Biochemist: The target is MimD, the effector subunit of propane 2-monooxygenase from an unclassified Arthrobacter: MNEMVFGSGAGSSNMCGVTLMNNQNGYVVAEVMGRKPGVKLVEFPSMIRVDSTETLTFDFAEIGEELGQDFDQTDFEEIMSTHYGRMVHFDDRTMLFANPEEAAEYIGFDLMPVQP

The starting antibody Fv, numbered sequentially along each chain, is: VH: EVQLVESGPALVKPTQTLTLTCSFSGFSVDDDDIGASWIRQPPGKALEWLALIISDPIDIYITYSSSLKTRLTISKDTSKSQVVLTMTNMDPVDTATYYCARWERPKNTAISTYDLWGRGTLVTVSS VL: QPVLTQPPSASGTPGQRVTISCSGSSSNTDYGRVSWYQQVPGTAPKLLIYGNNKRLSGVPDRFSGSKSATSASLAISGLQSEDEADYYCAAWFIGGNIELVFGGGTKLTVL

A model of the two together, with the target as the first chain:
């Protein structure tokens, strides 16, 4: 039996991150994010984890350009299995914050509730 | 210089438990995202993957060969930069060279591979 | 149990191009990306190709990999005598128990 055990510090760490399916879309998102300063990638056989000590911005236009096709919030949600940190959704991107106070700067503008 | 060194007994009797240690040198001992596997090769036969462990401050991921999983335990001792495999109930068919290999990303890619292997250690199981 | 099948042997003369195939026993969506390893007898395996077609740094460009919907292939162009070795493909099986599968290996002889 295979075993994956996520760390107890995910919701309370000074980090944020997502776990993506290790398929073509997940691989492309991970490659785009891995080029950015401060982003750490960890590949598992069926998943890729993308972590940062600051902020992750998943810019859908940037990802779509790398894929060679349109990419939107629905496509992102199809490949994201879990996350930790404060997630904020926009029409054109999803942001994930290691410091919840930085996420609060977006409250009351174009914000949606953080979704599980 | 980056190296992996396998250590353990050269001879094991049937039914005994084998313990193998893979020591990492030339890495930072604080590198918490080291992934490692054990792979074996019976004399004159194909490579057979046994187990993978990936661990970092966030997660521990372990997977085993389905045919051997009830006999295998893999663990990591980060304080010693070691990965340990135990294999219970050894049998003469388990005679093989046992390799450890690093699971690591080459060159800023999202893809990990076994890019570094130890020299292997021959374990003979004989009564 | 998942299987990757390779021809048991292959041969060529210096300067020729040789290909080695690797195919899975179940649906191609059950396997991850393919890697290729070279093993000179008496030594540990050495990674050549990963991610289906990416060459590890330091591997000569006469080694190349490819993958189609149903199989993968290692090609060696400009064959040289030092290419005589065993070659293994490998891929993660993700259609059940997550485990790495090696092919049965191909003994390449340079004539």
């Amino acid at each position: 039996m295979n075993e994956m055990v996520f760390g107890s510090g995910a919701g309370s760490s000074n980090m944020c991150g997502v776990t993506l399916m290790n398929n073509q879309n997940g691989y492309v998102v991970a490659e785009v994010m891995g080029r950015k300063p401060g982003v750490k990638l960890v590949e598992f056989p069926s998943m890729i984890r993308v972590d940062s000590t600051e902020t992750l911005t998943f810019d859908f236009a940037e990802i779509g350009e790398e894929l060679g096709q349109d990419f939107d919030q629905t496509d992102f949600e199809e490949i994201m299995s879990t996350h930790y940190g404060r997630m904020v959704h926009f029409d054109d991107r999803t942001m994930l914050f290691a410091n919840p106070e930085e996420a609060a700067e977006y409250i009351g503008f174009d914000l949606m509730p953080v979704q599980p | 210089e980056v190296q992996l060194v396998e250590s353990g007994p050269a001879l094991v009797k049937p039914t005994q438990t084998l313990t193998l240690t893979c020591s990492f040198s030339g890495f930072s001992v604080d590198d918490d995202d080291i992934g490692a596997s054990w792979i074996r090769q019976p004399p004159g036969k194909a490579l057979e993957w046994l187990a993978l462990i990936i661990s970092d401050p966030i997660d521990i991921y372990i997977t085993y060969s389905s045919s051997l999983k009830t006999r295998l335990t893999i663990s990591k001792d980060t304080s010693k930069s070691q990965v340990v495999l135990t294999m219970t109930n050894m049998d003469p068919v388990d005679t093989a060279t046992y390799y450890c290999a690093r699971w690591e990303r080459p060159k800023n890619t999202a893809i990990s591979t076994y890019d570094l292997w130890g020299r292997g250690t021959l374990v003979t199981v004989s009564s | 149990q998942p299987v990757l099948t390779q021809p048991p042997s292959a041969s060529g003369t210096p300067g020729q191009r040789v290909t080695i195939s690797c195919s899975g026993s179940s649906s191609n969506t059950d396997y991850g990306r393919v890697s290729w390893y070279q093993q000179v007898p008496g030594t540990a395996p050495k990674l050549l190709i990963y991610g289906n077609n990416k060459r590890l740094s330091g591997v000569p460009d006469r080694f190349s990999g490819s993958k189609s919907a149903t199989s993968a292939s290692l090609a060696i162009s400009g064959l040289q005598s030092e290419d005589e070795a065993d070659y293994y493909c490998a891929a993660w099986f993700i259609g059940g128990n997550i485990e790495l599968v090696f092919g049965g290996g191909t003994k390449l002889t340079v004539l």

Structural biologist: All structures and binding changes here are computational predictions, unconfirmed by measurement.

Biochemist: Does the heavy p.Arg105Lys variant bind less well than the starting design?

Structural biologist: Yes, far less well in the prediction. Arg105, in CDR-H3, rests against target Leu41. Lysine keeps the charge but yields no reliable pose, so arginine's length or flat guanidinium group may matter.

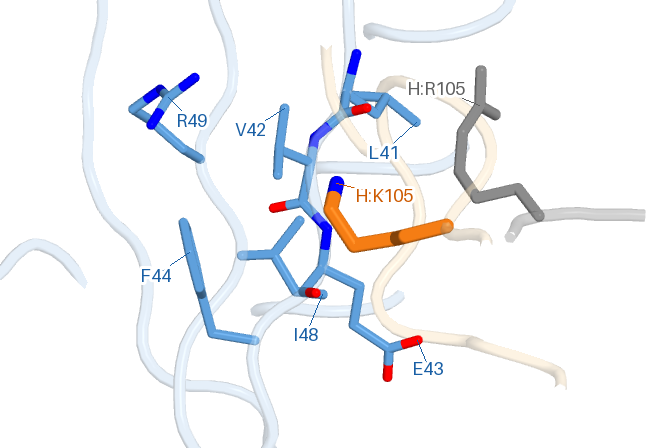
Heavy p.Arg105Lys overlaid on the earlier pose near target Leu41, with the old side chain gray, the new one orange and target residues blue. In every panel, a dashed line is a polar contact in that particular model; only those that persist from model to model count as bonds in the text.

Biochemist: Rate heavy p.Tyr61Asn/p.Ala110Leu as positive, negative or null for affinity.

Structural biologist: Strongly negative, the model predicts. Tyr61 in CDR-H2 covers target Met4, Phe44 and Pro45. Ala110 in CDR-H3 nestles against target Tyr27, Ala30 and Glu31, its backbone hydrogen-bonding to Glu31. The variant can't be placed confidently; losing the ring or crowding the helix could be responsible.

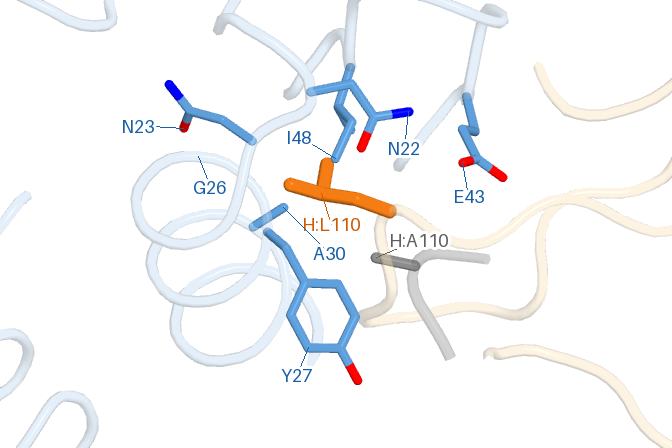
Heavy p.Ala110Leu overlaid on the earlier pose near target Tyr27 and Ala30.

Biochemist: What happens if we go with heavy p.Asp59Tyr/p.Arg105Asn/p.Ile111Thr?

Structural biologist: Predicted binding gets weaker. Asp59 touches target Phe6 and forms a salt bridge with target Arg49, which tyrosine cannot make. The other changes shrink side chains lying against target Leu41 and Tyr27. With the pose uncertain, I can't apportion blame.

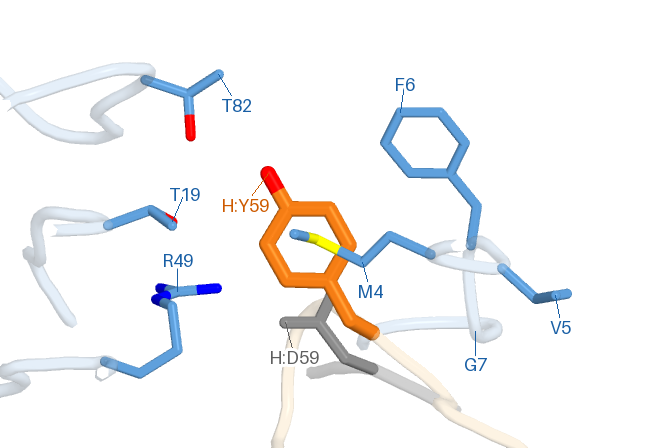
Heavy p.Asp59Tyr near target Phe6 and Arg49.

Biochemist: In the model, does heavy p.Asp56Tyr/p.Tyr61Met/p.Arg105Phe tighten or loosen the complex?

Structural biologist: It loosens it greatly, leaving no dependable pose. Asp56 is the other acid paired with target Arg49. That charge goes along with the Tyr61 ring and the Arg105 guanidinium, and any of these losses could matter.

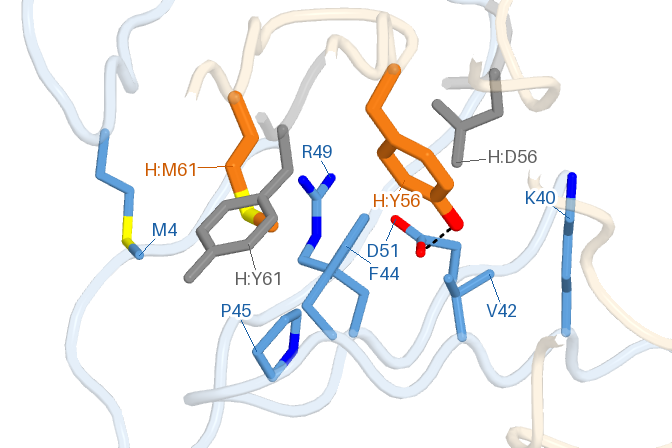
Heavy p.Tyr61Met/p.Asp56Tyr near target Phe44, Pro45 and Arg49.

Biochemist: Judge heavy p.Ala110Ser: does binding drop?

Structural biologist: Yes, predicted binding drops steeply. One added hydroxyl is enough to leave the pose unresolved. I infer that alanine's niche on the target helix tolerates little extra bulk or polarity.

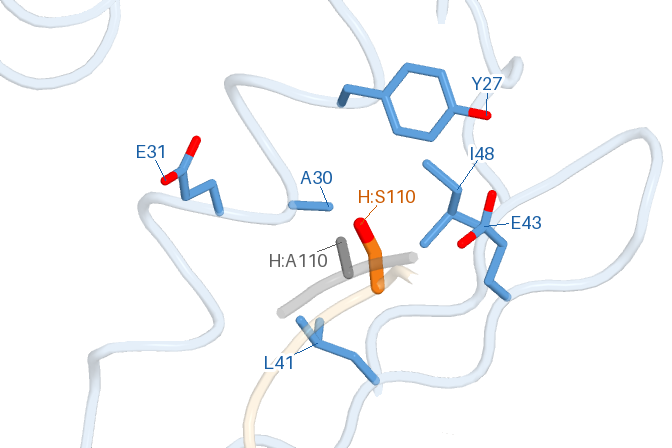
Heavy p.Ala110Ser near target Tyr27, Ala30 and Glu31.

Biochemist: Does heavy p.Ile60Gly/p.Ala110Val/p.Ile111Val bind less well?

Structural biologist: Yes, it's predicted to be far weaker, with no settled pose. Ile60 pairs backbone to backbone with target Val5, and glycine might make that stretch too flexible. The valines add bulk at 110 and trim the side chain facing target Tyr27. These effects can't be separated here.

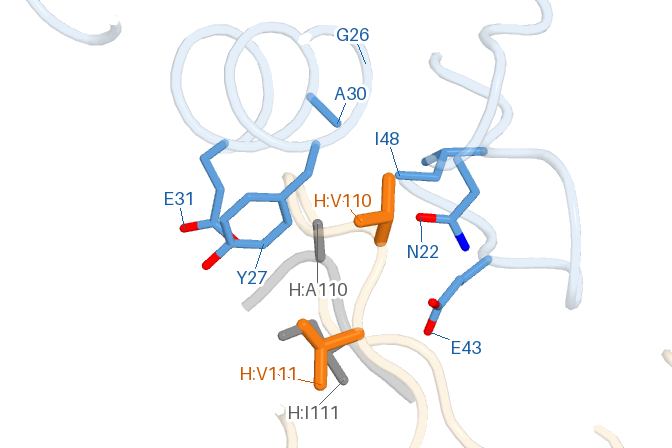
Heavy p.Ala110Val/p.Ile111Val overlaid on the earlier pose near target Tyr27, Ala30 and Glu31.

Biochemist: How would you rate heavy p.Ala110Pro?

Structural biologist: Strongly negative for computed affinity, and the pose is unreliable. Proline adds bulk and lacks an amide hydrogen, so it probably also forfeits the backbone bond to target Glu31. The starting sequence remains the working design.

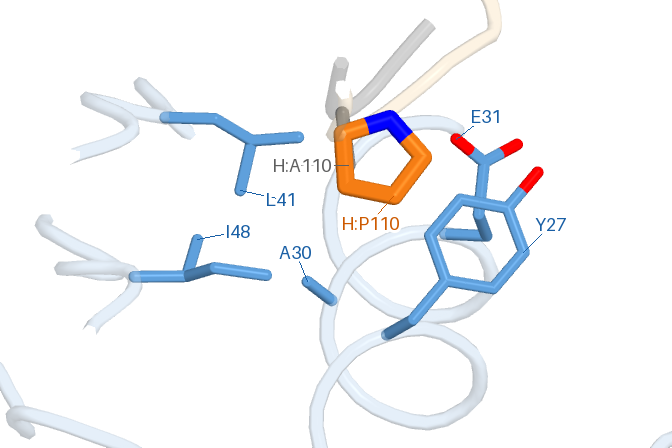
Heavy p.Ala110Pro overlaid on the earlier pose near target Ala30 and Glu31.

Biochemist: What happens with heavy p.Tyr61Ser/p.Trp103Arg?

Structural biologist: Predicted binding improves, and both changes enter the working design. Trp103 in CDR-H3 hydrogen-bonds to the backbone of target Glu43; arginine keeps that bond and adds a salt bridge to its side chain. Ser61 retains only target Phe44, and heavy Thr63 loses its hydrogen bond to target Asn2. The new charge pair plausibly outweighs those losses, though this round doesn't isolate it.

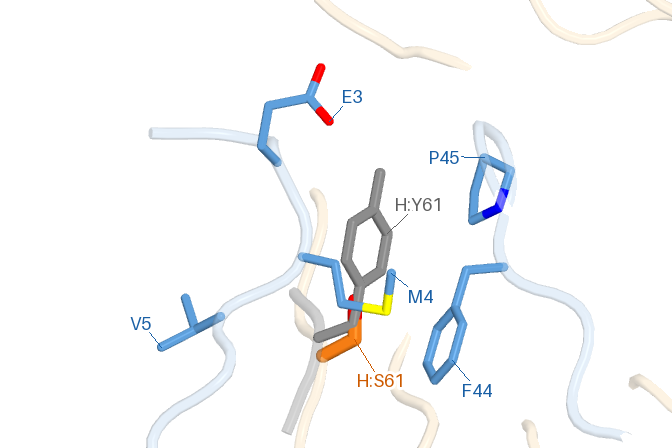
Heavy p.Tyr61Ser near target Met4, Phe44 and Pro45.

Biochemist: Does heavy p.Asp33Ala/p.Asp56Asn with light p.Ile98Arg tighten or loosen the modelled complex?

Structural biologist: It loosens it greatly. Heavy Asp33 now only grazes target Leu41 and Val42, but heavy Asp56 still pairs with target Arg49, and light Ile98 rests on target Pro45. Neutralizing that acid or putting charge beside the proline could hurt; no trustworthy pose emerges to tell us.

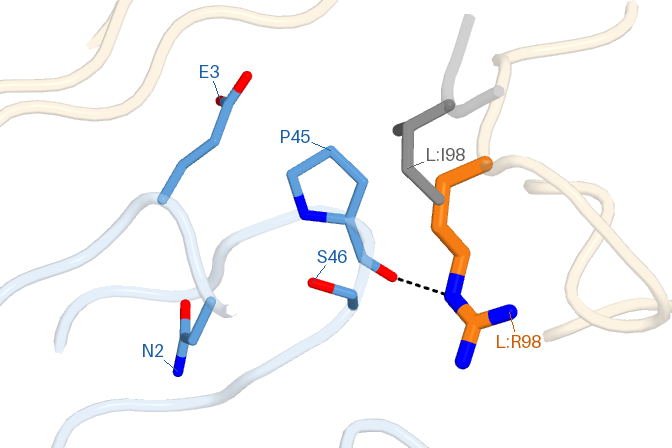
Light p.Ile98Arg near target Asn2 and Pro45.

Biochemist: Judge light p.Arg33Asn: does binding drop?

Structural biologist: No, it climbs in the prediction, so we keep it. This CDR-L1 arginine originally paired with target Glu43, but in the working design it simply leans on target Tyr27. Asparagine hardly reaches that ring, so the contacts don't explain the gain. Perhaps the charge is redundant with heavy Arg103 serving Glu43.

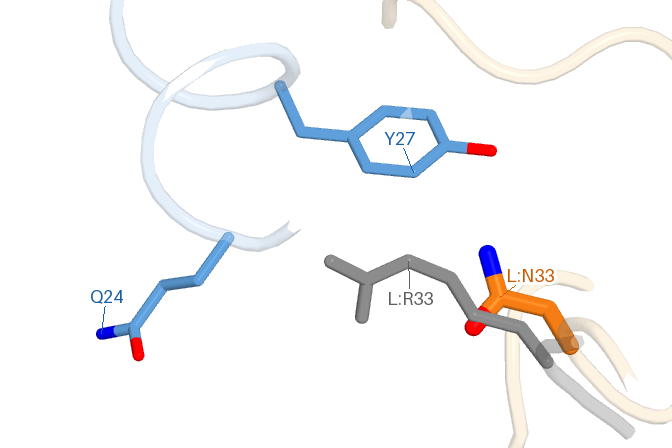
Light p.Arg33Asn near target Gln24 and Tyr27.

Biochemist: Does heavy p.Ala110Val alone bind less well than the working design?

Structural biologist: Yes, far less well by prediction. Alanine still touches target Glu31 and bonds to it through the backbone, whereas valine gives no convincing pose. Since serine and proline also fare badly, size looks like the shared problem.

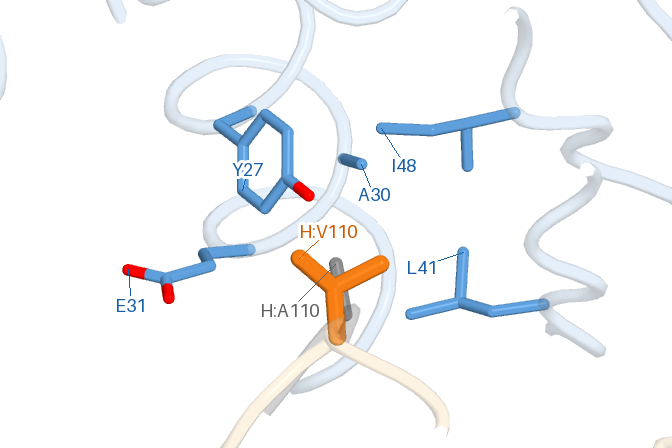
Heavy p.Ala110Val near target Ala30 and Glu31.

Biochemist: Is heavy p.Ile58Trp/p.Arg105Ile positive, negative or null?

Structural biologist: Strongly negative, as modelled. Ile58 fits against target Met15, Arg49 and Asp51, where tryptophan may be too large. But the pose is uncertain, and replacing Arg105 beside target Leu41 could suffice, as it does with lysine.

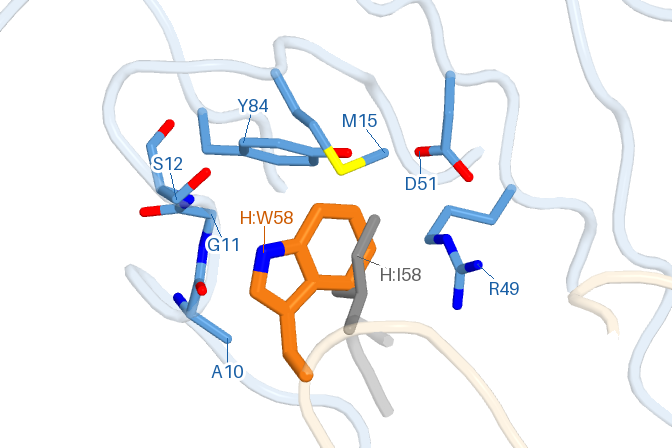
Heavy p.Ile58Trp overlaid on the earlier pose near target Met15, Arg49 and Asp51.

Biochemist: What if we go with heavy p.Ile60Thr/p.Ser61Tyr and light p.Lys54Arg?

Structural biologist: Predicted binding improves, and all three carry forward. The restored heavy Tyr61 spreads over target Glu3, Phe44 and Pro45, where serine reaches only Phe44. In CDR-L2, Lys54 has no steady contact, while arginine forms a salt bridge with target Glu31. Heavy 60 merely brushes the target before and after.

Elsewhere, heavy Arg105 gains a hydrogen bond to the backbone of target Leu41, and heavy Thr109 loses one to target Glu31. The ring and the salt bridge are both plausible contributors.

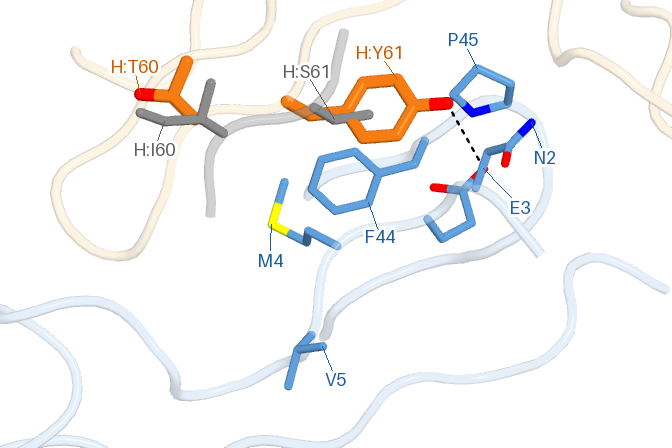
Heavy p.Ser61Tyr/p.Ile60Thr near target Glu3, Met4, Phe44 and Pro45.

Biochemist: Does light p.Ile98Thr tighten or loosen the modelled complex?

Structural biologist: It tightens it and joins the working design. This CDR-L3 position keeps touching target Pro45 but lets go of target Asn2, while heavy Asp59 gains a hydrogen bond to the backbone of target Gly7. The smaller side chain may let the target's N-terminal segment settle differently.

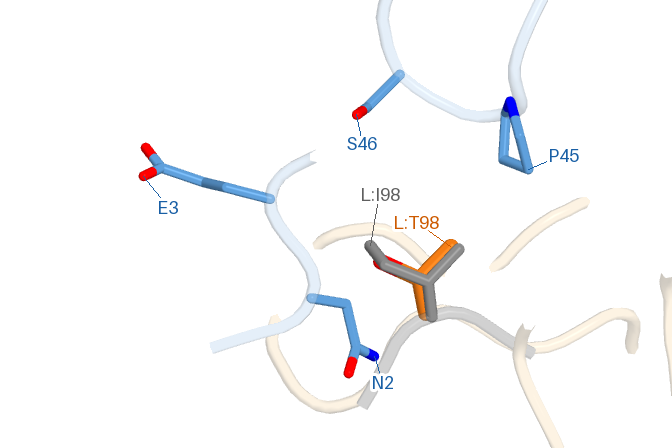
Light p.Ile98Thr near target Asn2 and Pro45.

Biochemist: Judge heavy p.Arg103Met: does binding drop?

Structural biologist: Yes, predicted binding drops sharply. Methionine makes no steady contact, losing both the hydrogen bond and the salt bridge to target Glu43. Heavy Ile58 also leaves target Arg49 and Asp51, and new contacts from heavy Ile54 and Asp56 around target Val42 don't compensate. Arg103 appears to anchor the interface.

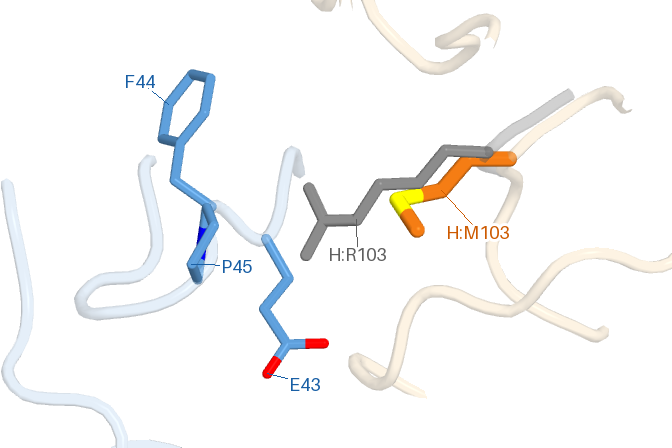
Heavy p.Arg103Met near target Glu43, Phe44 and Pro45.

Biochemist: Which design comes out best overall?

Structural biologist: The one carrying heavy p.Ile60Thr/p.Trp103Arg and light p.Arg33Asn/p.Lys54Arg/p.Ile98Thr. It is predicted to bind far better than the start, with a confidently modelled interface: VH: EVQLVESGPALVKPTQTLTLTCSFSGFSVDDDDIGASWIRQPPGKALEWLALIISDPIDTYITYSSSLKTRLTISKDTSKSQVVLTMTNMDPVDTATYYCARRERPKNTAISTYDLWGRGTLVTVSS VL: QPVLTQPPSASGTPGQRVTISCSGSSSNTDYGNVSWYQQVPGTAPKLLIYGNNRRLSGVPDRFSGSKSATSASLAISGLQSEDEADYYCAAWFIGGNTELVFGGGTKLTVL

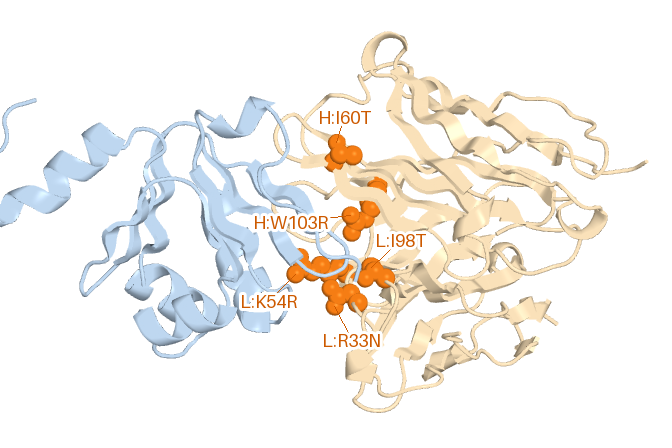
The final complex, with the target pale blue, the binder pale orange and side chains differing from the start as orange spheres.

Biochemist: So what does this target want from a binder?

Structural biologist: The predictions favor heavy-chain arginines along the target's Leu41–Glu43 strand: Arg103 for the charge and backbone of Glu43, and Arg105 for Leu41. They favor a tiny alanine at heavy 110 against the target helix, with heavy Ile111 on target Tyr27 and light Arg54 pairing with target Glu31.

On less direct evidence, target Arg49 suits the acids at heavy 56 and 59, beside heavy Ile58. Target Phe44 and Pro45 suit nonpolar cover from heavy Leu52, Ile54 and Tyr61 and light Trp92, although a design with serine at heavy 61 also does well. Modest, neutral polar side chains are preferred at light 33 and 98.

Above all, the predictions argue against enlarging heavy Ala110, removing the charge at heavy 103, or replacing heavy Arg105, even with lysine.